# A minibinder against a Janibacter TetR-like protein

Target sequence: MTTTHITAAGGSALSPRMRQIVDAGIEVVARGGLRGLTHRAVDAEAGLPPGSTSSYLRTRLALTVAVSERVMSIFDESVSGLAHRLDARPLTDEQVVGEVIELFASWLRRPALLLTRQELAAEANRHPEVARVVCPARDATEELIAAMLERLGAPEPEVRARAVLAAGEGVLSAAMSYPEDIRGDYARTVMRTIVEAFATTERSLRAV

Starting binder, 73 residues: MDVDKVFKELKKKYPEEAVEFMRELHPEFDPDDDELFEENYETYEDFLRFKGYSEKTIQELLEIIRALYEAKK

Modelled complex:
Amino acid sequence: MTTTHITAAGGSALSPRMRQIVDAGIEVVARGGLRGLTHRAVDAEAGLPPGSTSSYLRTRLALTVAVSERVMSIFDESVSGLAHRLDARPLTDEQVVGEVIELFASWLRRPALLLTRQELAAEANRHPEVARVVCPARDATEELIAAMLERLGAPEPEVRARAVLAAGEGVLSAAMSYPEDIRGDYARTVMRTIVEAFATTERSLRAV
Amino acid sequence: MDVDKVFKELKKKYPEEAVEFMRELHPEFDPDDDELFEENYETYEDFLRFKGYSEKTIQELLEIIRALYEAKK
Repeated sequence: MTTTHITAAGGSALSPRMRQIVDAGIEVVARGGLRGLTHRAVDAEAGLPPGSTSSYLRTRLALTVAVSERVMSIFDESVSGLAHRLDARPLTDEQVVGEVIELFASWLRRPALLLTRQELAAEANRHPEVARVVCPARDATEELIAAMLERLGAPEPEVRARAVLAAGEGVLSAAMSYPEDIRGDYARTVMRTIVEAFATTERSLRAV
Repeated sequence: MDVDKVFKELKKKYPEEAVEFMRELHPEFDPDDDELFEENYETYEDFLRFKGYSEKTIQELLEIIRALYEAKK
């Protein structure tokens, strides 16, 4: 039996052409969902001749995985960037909370990227190769939130971080249904409510 | 019918990269979704023309991929 592991080009070192292709893929998915993610649509969006994308990413699954890797790497960079800033300077507890809330709100400023991530999260349920890309990136975000909650003295910071991330994904989804000029304030307000509730509740989530 | 043997024989007659691409597409054929096949067919044709294969080679490979799809129905 031949084991075929379909992987896009490695991490942050994408060639300029591959980056052009996968970035076009993000725009295609944002406009028409994953059903619209075809090689022809990507070539047209990227301004490339028909056949260009398929010469790099032969199957629709390979294309989907490559787009997934690009999307998740962009989110991972934002999470890693915040983690380094928090380590690099002394911040008050309130400033750390504000930085984490702003991370979530910042993702609303790139709606194509956020919409594409939401499509890919659903696709991961049907394709293990997409799940292998999507699931580890969620772990990094959970770790950042857990570190914040632990700093604030919250009990069970890992479990609470999973809850905060799940709720945060819901907040971002709901925020996209609001006008652009209020999405950020909506998301910041609701995320702060969620984070403060989990940071200050003394009851154990595992006490049963 | 041994699909692997079919592709092995095709590699003797046609460019290896073109046959390998067809082999990679074959598991994605859904006999209940002709629209998905037509998208894959278009992608394959675009690839063959982008690579610059002769019109004879292109038409023969397109006939073969369609025949493989029809065989799944």

The target is a tetracyclin repressor-like C-terminal group 31 domain-containing protein from Janibacter. Its site combines three arginines (R40, R58, R60), the neighbouring T38, H39, T59 and L61, and a stretch of small residues (P49, P50, G51, S52, S54, S55). The binder meets it with helices 2 and 3.

All structures and outcomes here are model predictions, plausible but untested by experiment. Each round makes substitutions in the incumbent, the best design so far. Residues belong to the binder unless marked as the target's.

## Helix 2 and the small-residue stretch

Round 1 makes E17->R, where the glutamate forms a salt bridge with target R58. Against the starting design, the prediction is far worse. The model finds no reliable pose, plausibly because two positive charges now face each other.

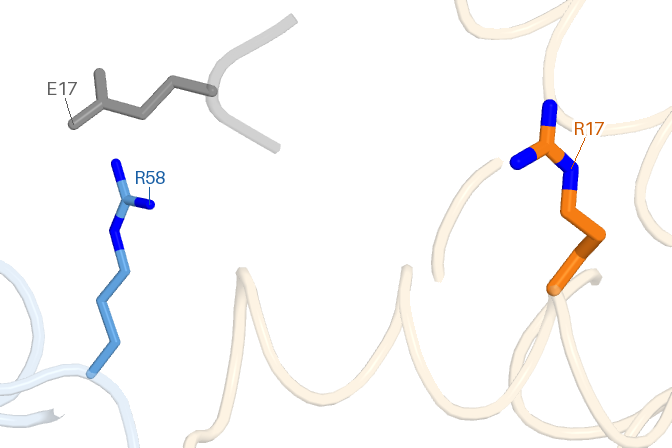
E17->R overlaid on the earlier pose beside target R58, with the old side chain gray, the new one orange and the target blue. These views use one predicted model apiece and draw its polar contacts as dashes; the discussion ignores those that don't recur across predictions.

Round 2 makes F21->Q + E24->Q + K51->L. F21 rests against target S54 and R58, E24 pairs with target R58, and K51 grazes target S55. The set is notable for impairing predicted binding. Its placement is uncertain; losing a ring and a charge may both matter.

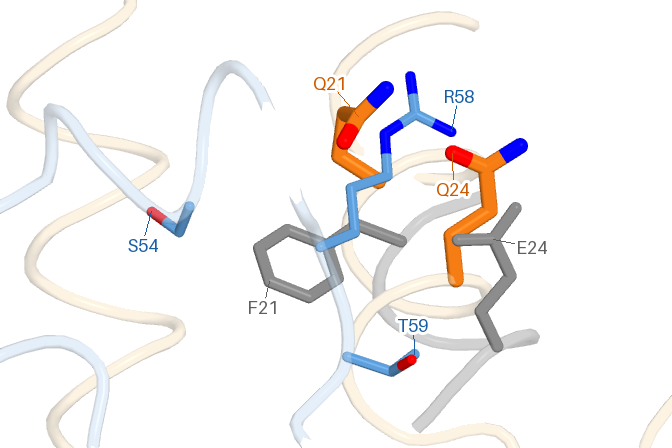
F21->Q + E24->Q overlaid on the earlier pose, with target S54, R58 and T59.

Round 3 makes T43->S + F50->Y. T43 lies against target H39, and F50 covers target G51, S52 and S55. The computed call is better, and both substitutions are kept. Those contacts persist, and S43 adds a hydrogen bond to target H39, a possible source of the gain.

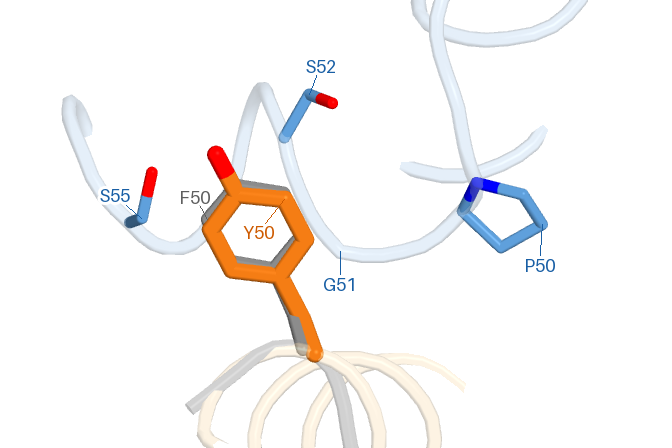
F50->Y with target P50, G51, S52 and S55.

Round 4 makes E17->K + F21->M + Y50->F, changing two partners of target R58 and the ring over target G51. In the modelled complex, this greatly reduces affinity. No dependable pose emerges. A positive residue 17 is again suspect, though its effect is not isolated.

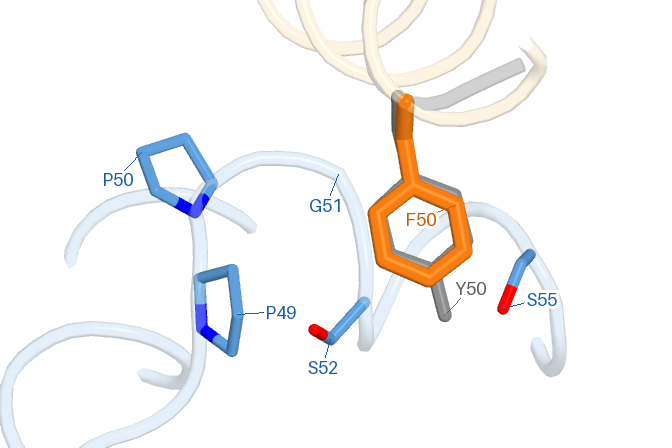
Y50->F with target P49, P50, G51, S52 and S55.

Round 5 makes F21->H, replacing the ring against target S54 and R58. The predicted grip is far tighter, and this becomes the incumbent. Histidine keeps both contacts and hydrogen-bonds to the backbone of target R58. A ring with a polar edge apparently suits this loop.

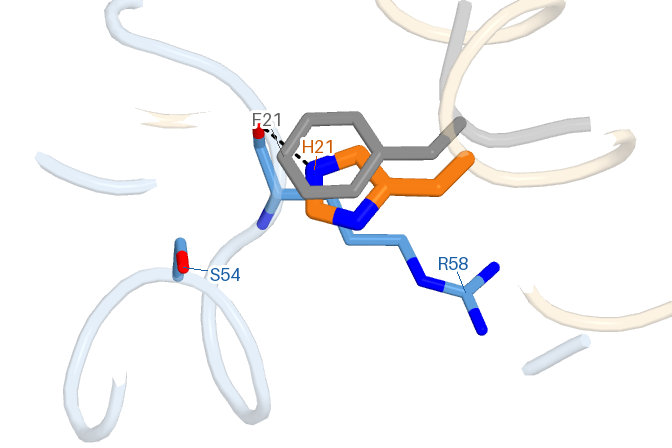
F21->H with target S54 and R58.

## Around the target's arginines

Round 6 makes E39->R + S43->T. E39 touches target T38 and pairs with target R60, while S43 hydrogen-bonds to target H39. Relative to the incumbent, the prediction is far worse. R39 puts like charge near target R60, and T43 lacks the hydrogen bond; either could hurt.

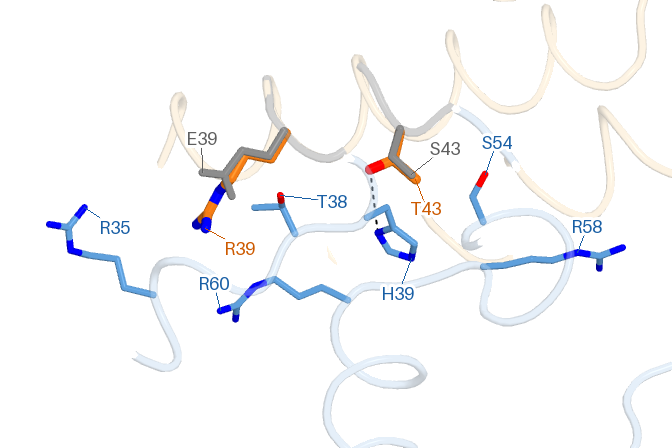
E39->R + S43->T with target T38, H39 and R60.

Round 7 makes P27->E + F29->D + E42->I. Only E42 steadily touches the target, through packing and a salt bridge at target R40. The set is notable for improving predicted binding, and all three are kept. I42 still lies against target R40, and E24 gains packing against target R58. Meanwhile E17 loses its salt bridge, and D46 its packing against target R40. Isoleucine may suit the arginine's hydrocarbon stem, or extra negative charge may suit this basic site.

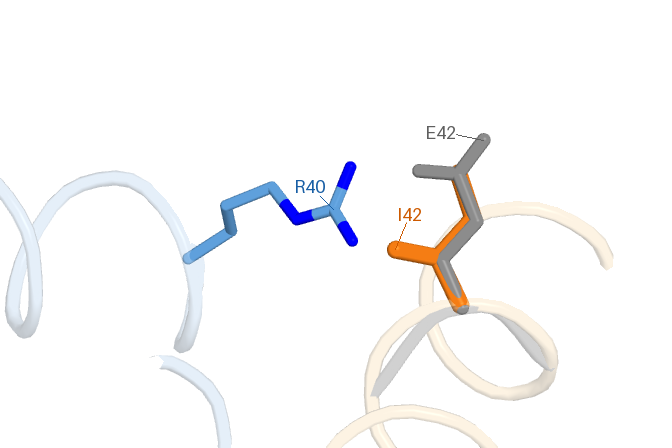
E42->I with target R40.

Round 8 makes E20->S + N40->Y + Y50->V. E20 and N40 only brush target R58 and R60, respectively, while Y50 spans target P49, G51, S52 and S55. The computed call is far worse. S20 and Y40 gain hydrogen bonds, but V50 reaches only target G51, and H21 and E28 lose their bonds to the backbone of target R58 and R60. The losses seem to outweigh the gains.

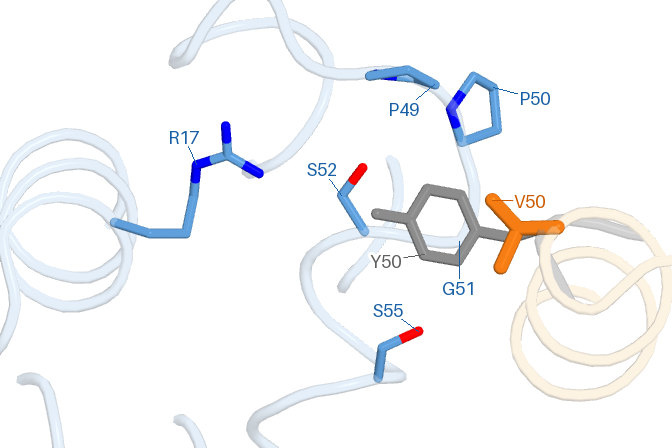
Y50->V with target P49, G51, S52 and S55.

Round 9 makes H21->F, replacing the ring bonded to the backbone of target R58. For the modelled complex, this is a strongly affinity-reducing change. Phenylalanine touches the same residues but cannot make that bond, and E24 and E28 lose some packing. This supports the reading of round 5.

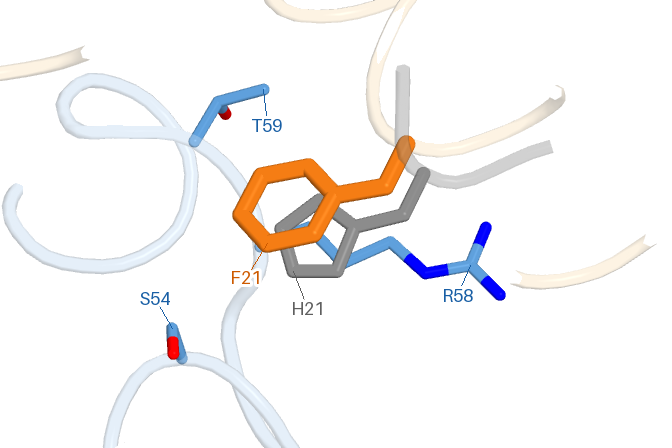
H21->F with target S54, R58 and T59.

## Helix 3 beside target R40 and P50

Round 10 makes D46->G + F47->Y. D46 pairs with target R40 and touches target P50; F47 rests on target S54 and S55. The expected grip is far looser. Y47 keeps its contacts, but G46 hardly reaches the target. New polar contacts from H21, E39 and S43 apparently cannot compensate, and glycine may also destabilize the helix.

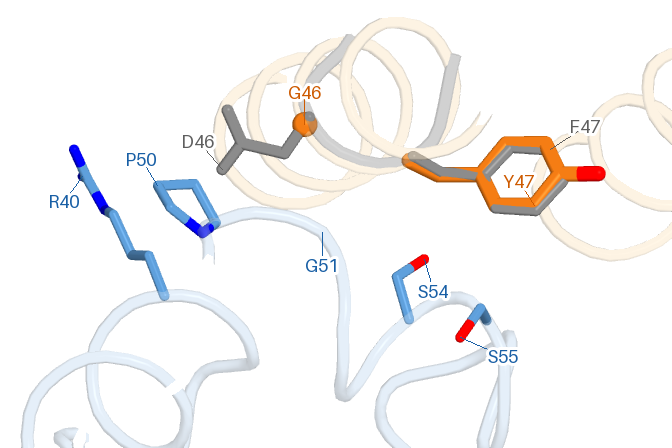
D46->G + F47->Y with target R40, P50, S54 and S55.

Round 11 makes E17->L + D46->L. E17 now only grazes target R58, whereas D46 bridges to target R40. Compared with the incumbent, the prediction is far worse. The binder shifts, neither leucine holds a steady contact, and S43 loses its hydrogen bond. The aspartate may help fix the pose.

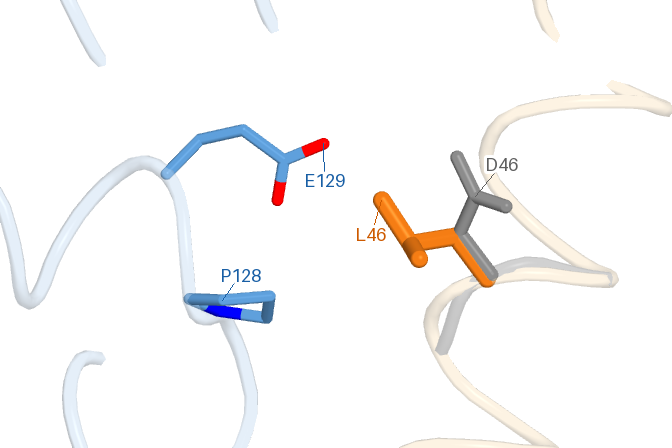
D46->L, with the two binders overlaid, and target P128 and E129.

Round 12 makes Y50->F alone, on the ring covering target P49, G51, S52 and S55. It is notable for leaving predicted binding about the same, and Y50 stays. Phenylalanine covers the same residues, suggesting that the ring matters more than the hydroxyl, and that S43 drove round 3.

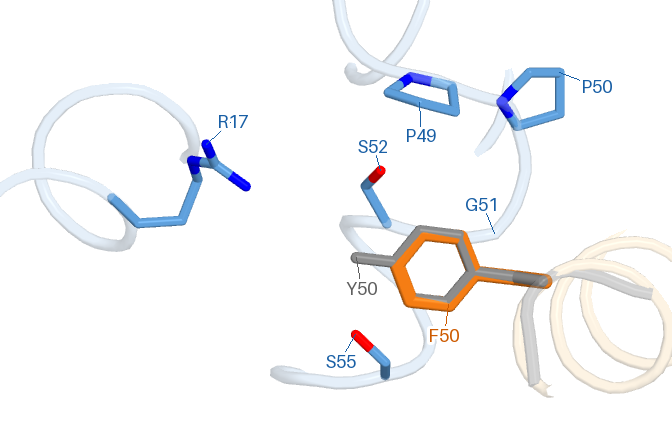
Y50->F with target P49, G51, S52 and S55.

Round 13 makes D46->W, at the partner of target R40 and P50. The computed call is far worse. Tryptophan still touches target P50 but forms no salt bridge. Although E39 picks up target R40, the charge seems to be needed at position 46 itself.

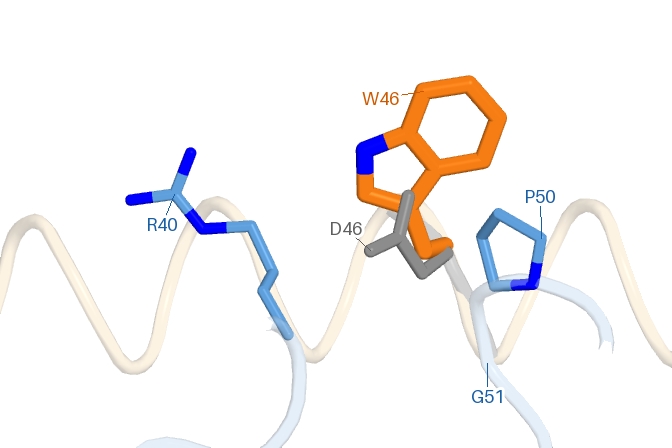
D46->W with target R40, P50 and G51.

## Helix 2 along target R58 to L61

Round 14 makes A18->S, at a position without lasting target contact. In the modelled complex, the change is roughly affinity-neutral, and A18 stays. Serine also finds no partner, which probably explains the indifference.

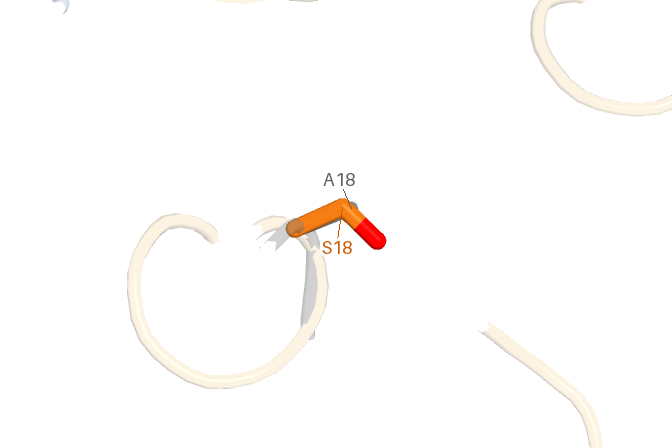
A18->S, with no target residue near enough to draw.

Round 15 makes H21->W + D46->Q, replacing the partners of target R58's backbone and target R40's charge. The predicted grip is far looser. The model cannot place this variant reliably; added bulk at 21 and lost charge at 46 are both plausible causes.

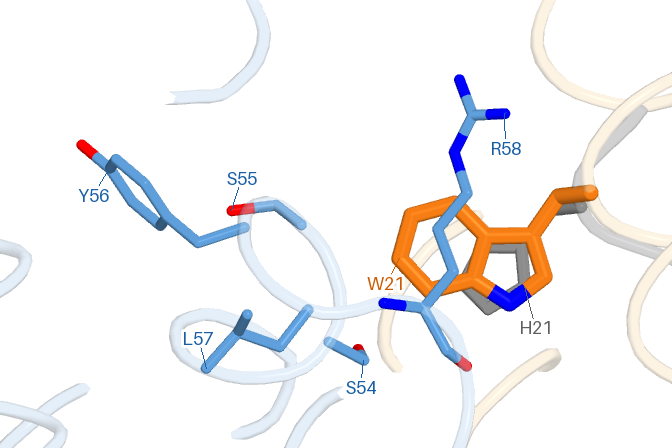
H21->W with target S54 through R58.

Round 16 makes E24->K, where glutamate lies along target R58 and pairs with its charge. Against the incumbent, the prediction is far worse. Lysine keeps the packing without the salt bridge, so charge appears decisive here.

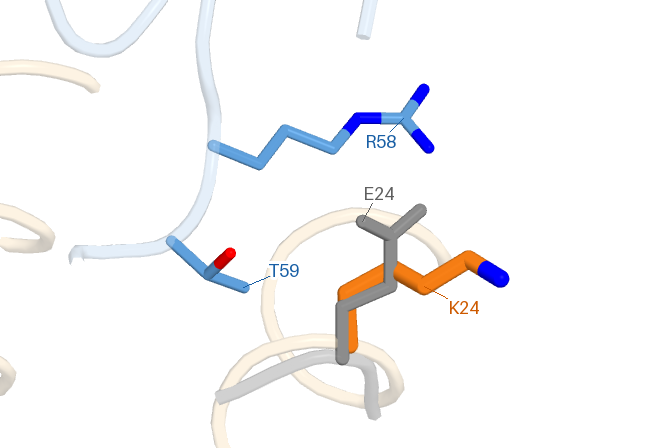
E24->K with target R58 and T59.

Round 17 makes E28->W + E35->Q + Y50->L. E28 touches target T59 and R60 and bonds to the backbone of target R60 and L61. E35 has no steady partner, and Y50 covers the small-residue stretch. The set is notable for greatly impairing predicted binding. W28 lacks the backbone bonds, L50 reaches only target G51 and S52, and S43 loses its hydrogen bond. Despite new contacts from H21 and E24, these losses probably dominate.

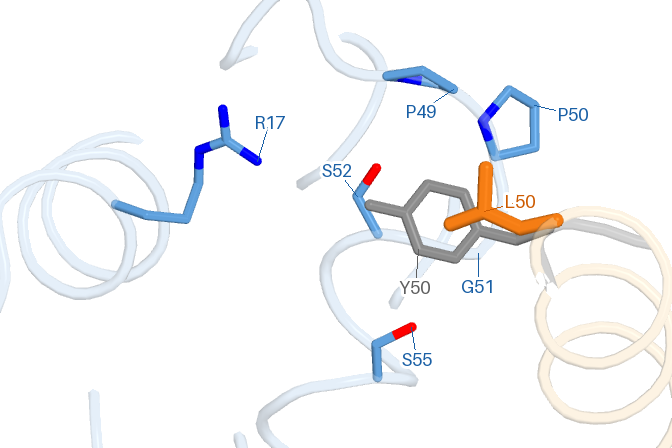
Y50->L with target P49, G51, S52 and S55.

## Helix 3 at target H39

Round 18 makes S43->L, replacing the serine bonded to target H39. The computed call is far worse. Leucine touches the histidine without bonding, and E28 and E39 lose contacts with target R60 and T38, respectively. Both its bulk and the missing hydroxyl may contribute.

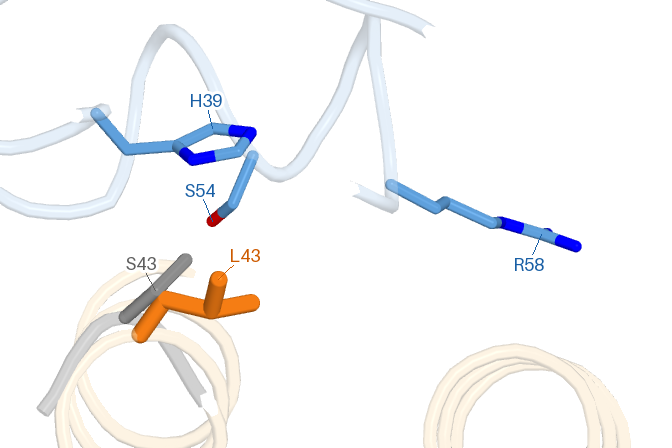
S43->L with target H39, S54 and R58.

## The interface as a whole

The best design is the incumbent from round 7, predicted to be far better than the start. It carries F21->H + P27->E + F29->D + E42->I + T43->S + F50->Y.

Final sequence: MDVDKVFKELKKKYPEEAVEHMRELHEEDDPDDDELFEENYISYEDFLRYKGYSEKTIQELLEIIRALYEAKK

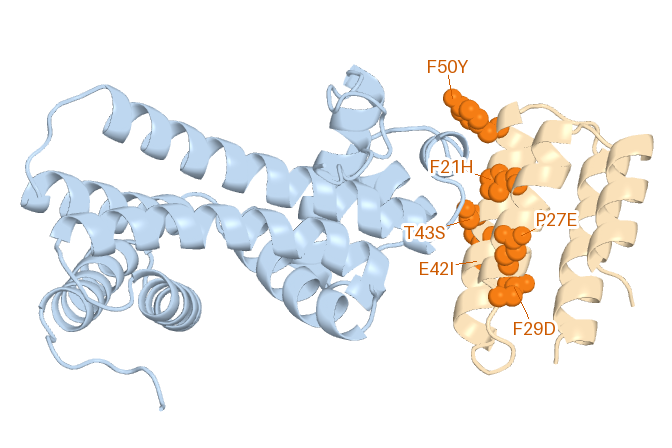
The final complex, with the target pale blue, the binder pale orange and the substituted side chains as orange spheres.

The predictions favor acidic side chains at binder positions 24 and 46, facing target R58 and R40. They also favor well-placed hydrogen bonds: histidine at 21 for the backbone of target R58, and serine at 43 for target H39. At 50, either tyrosine or phenylalanine offers a flat ring to the target's small residues. E28, I42 and F47 also contribute contacts, though none is tested alone.

The predictions disfavor positive charge facing the target's arginines, removal of the acid at 46, and a bulky hydrophobic residue at 43. Aliphatic residues at 50 also look unfavorable, although that evidence comes only from combined substitutions.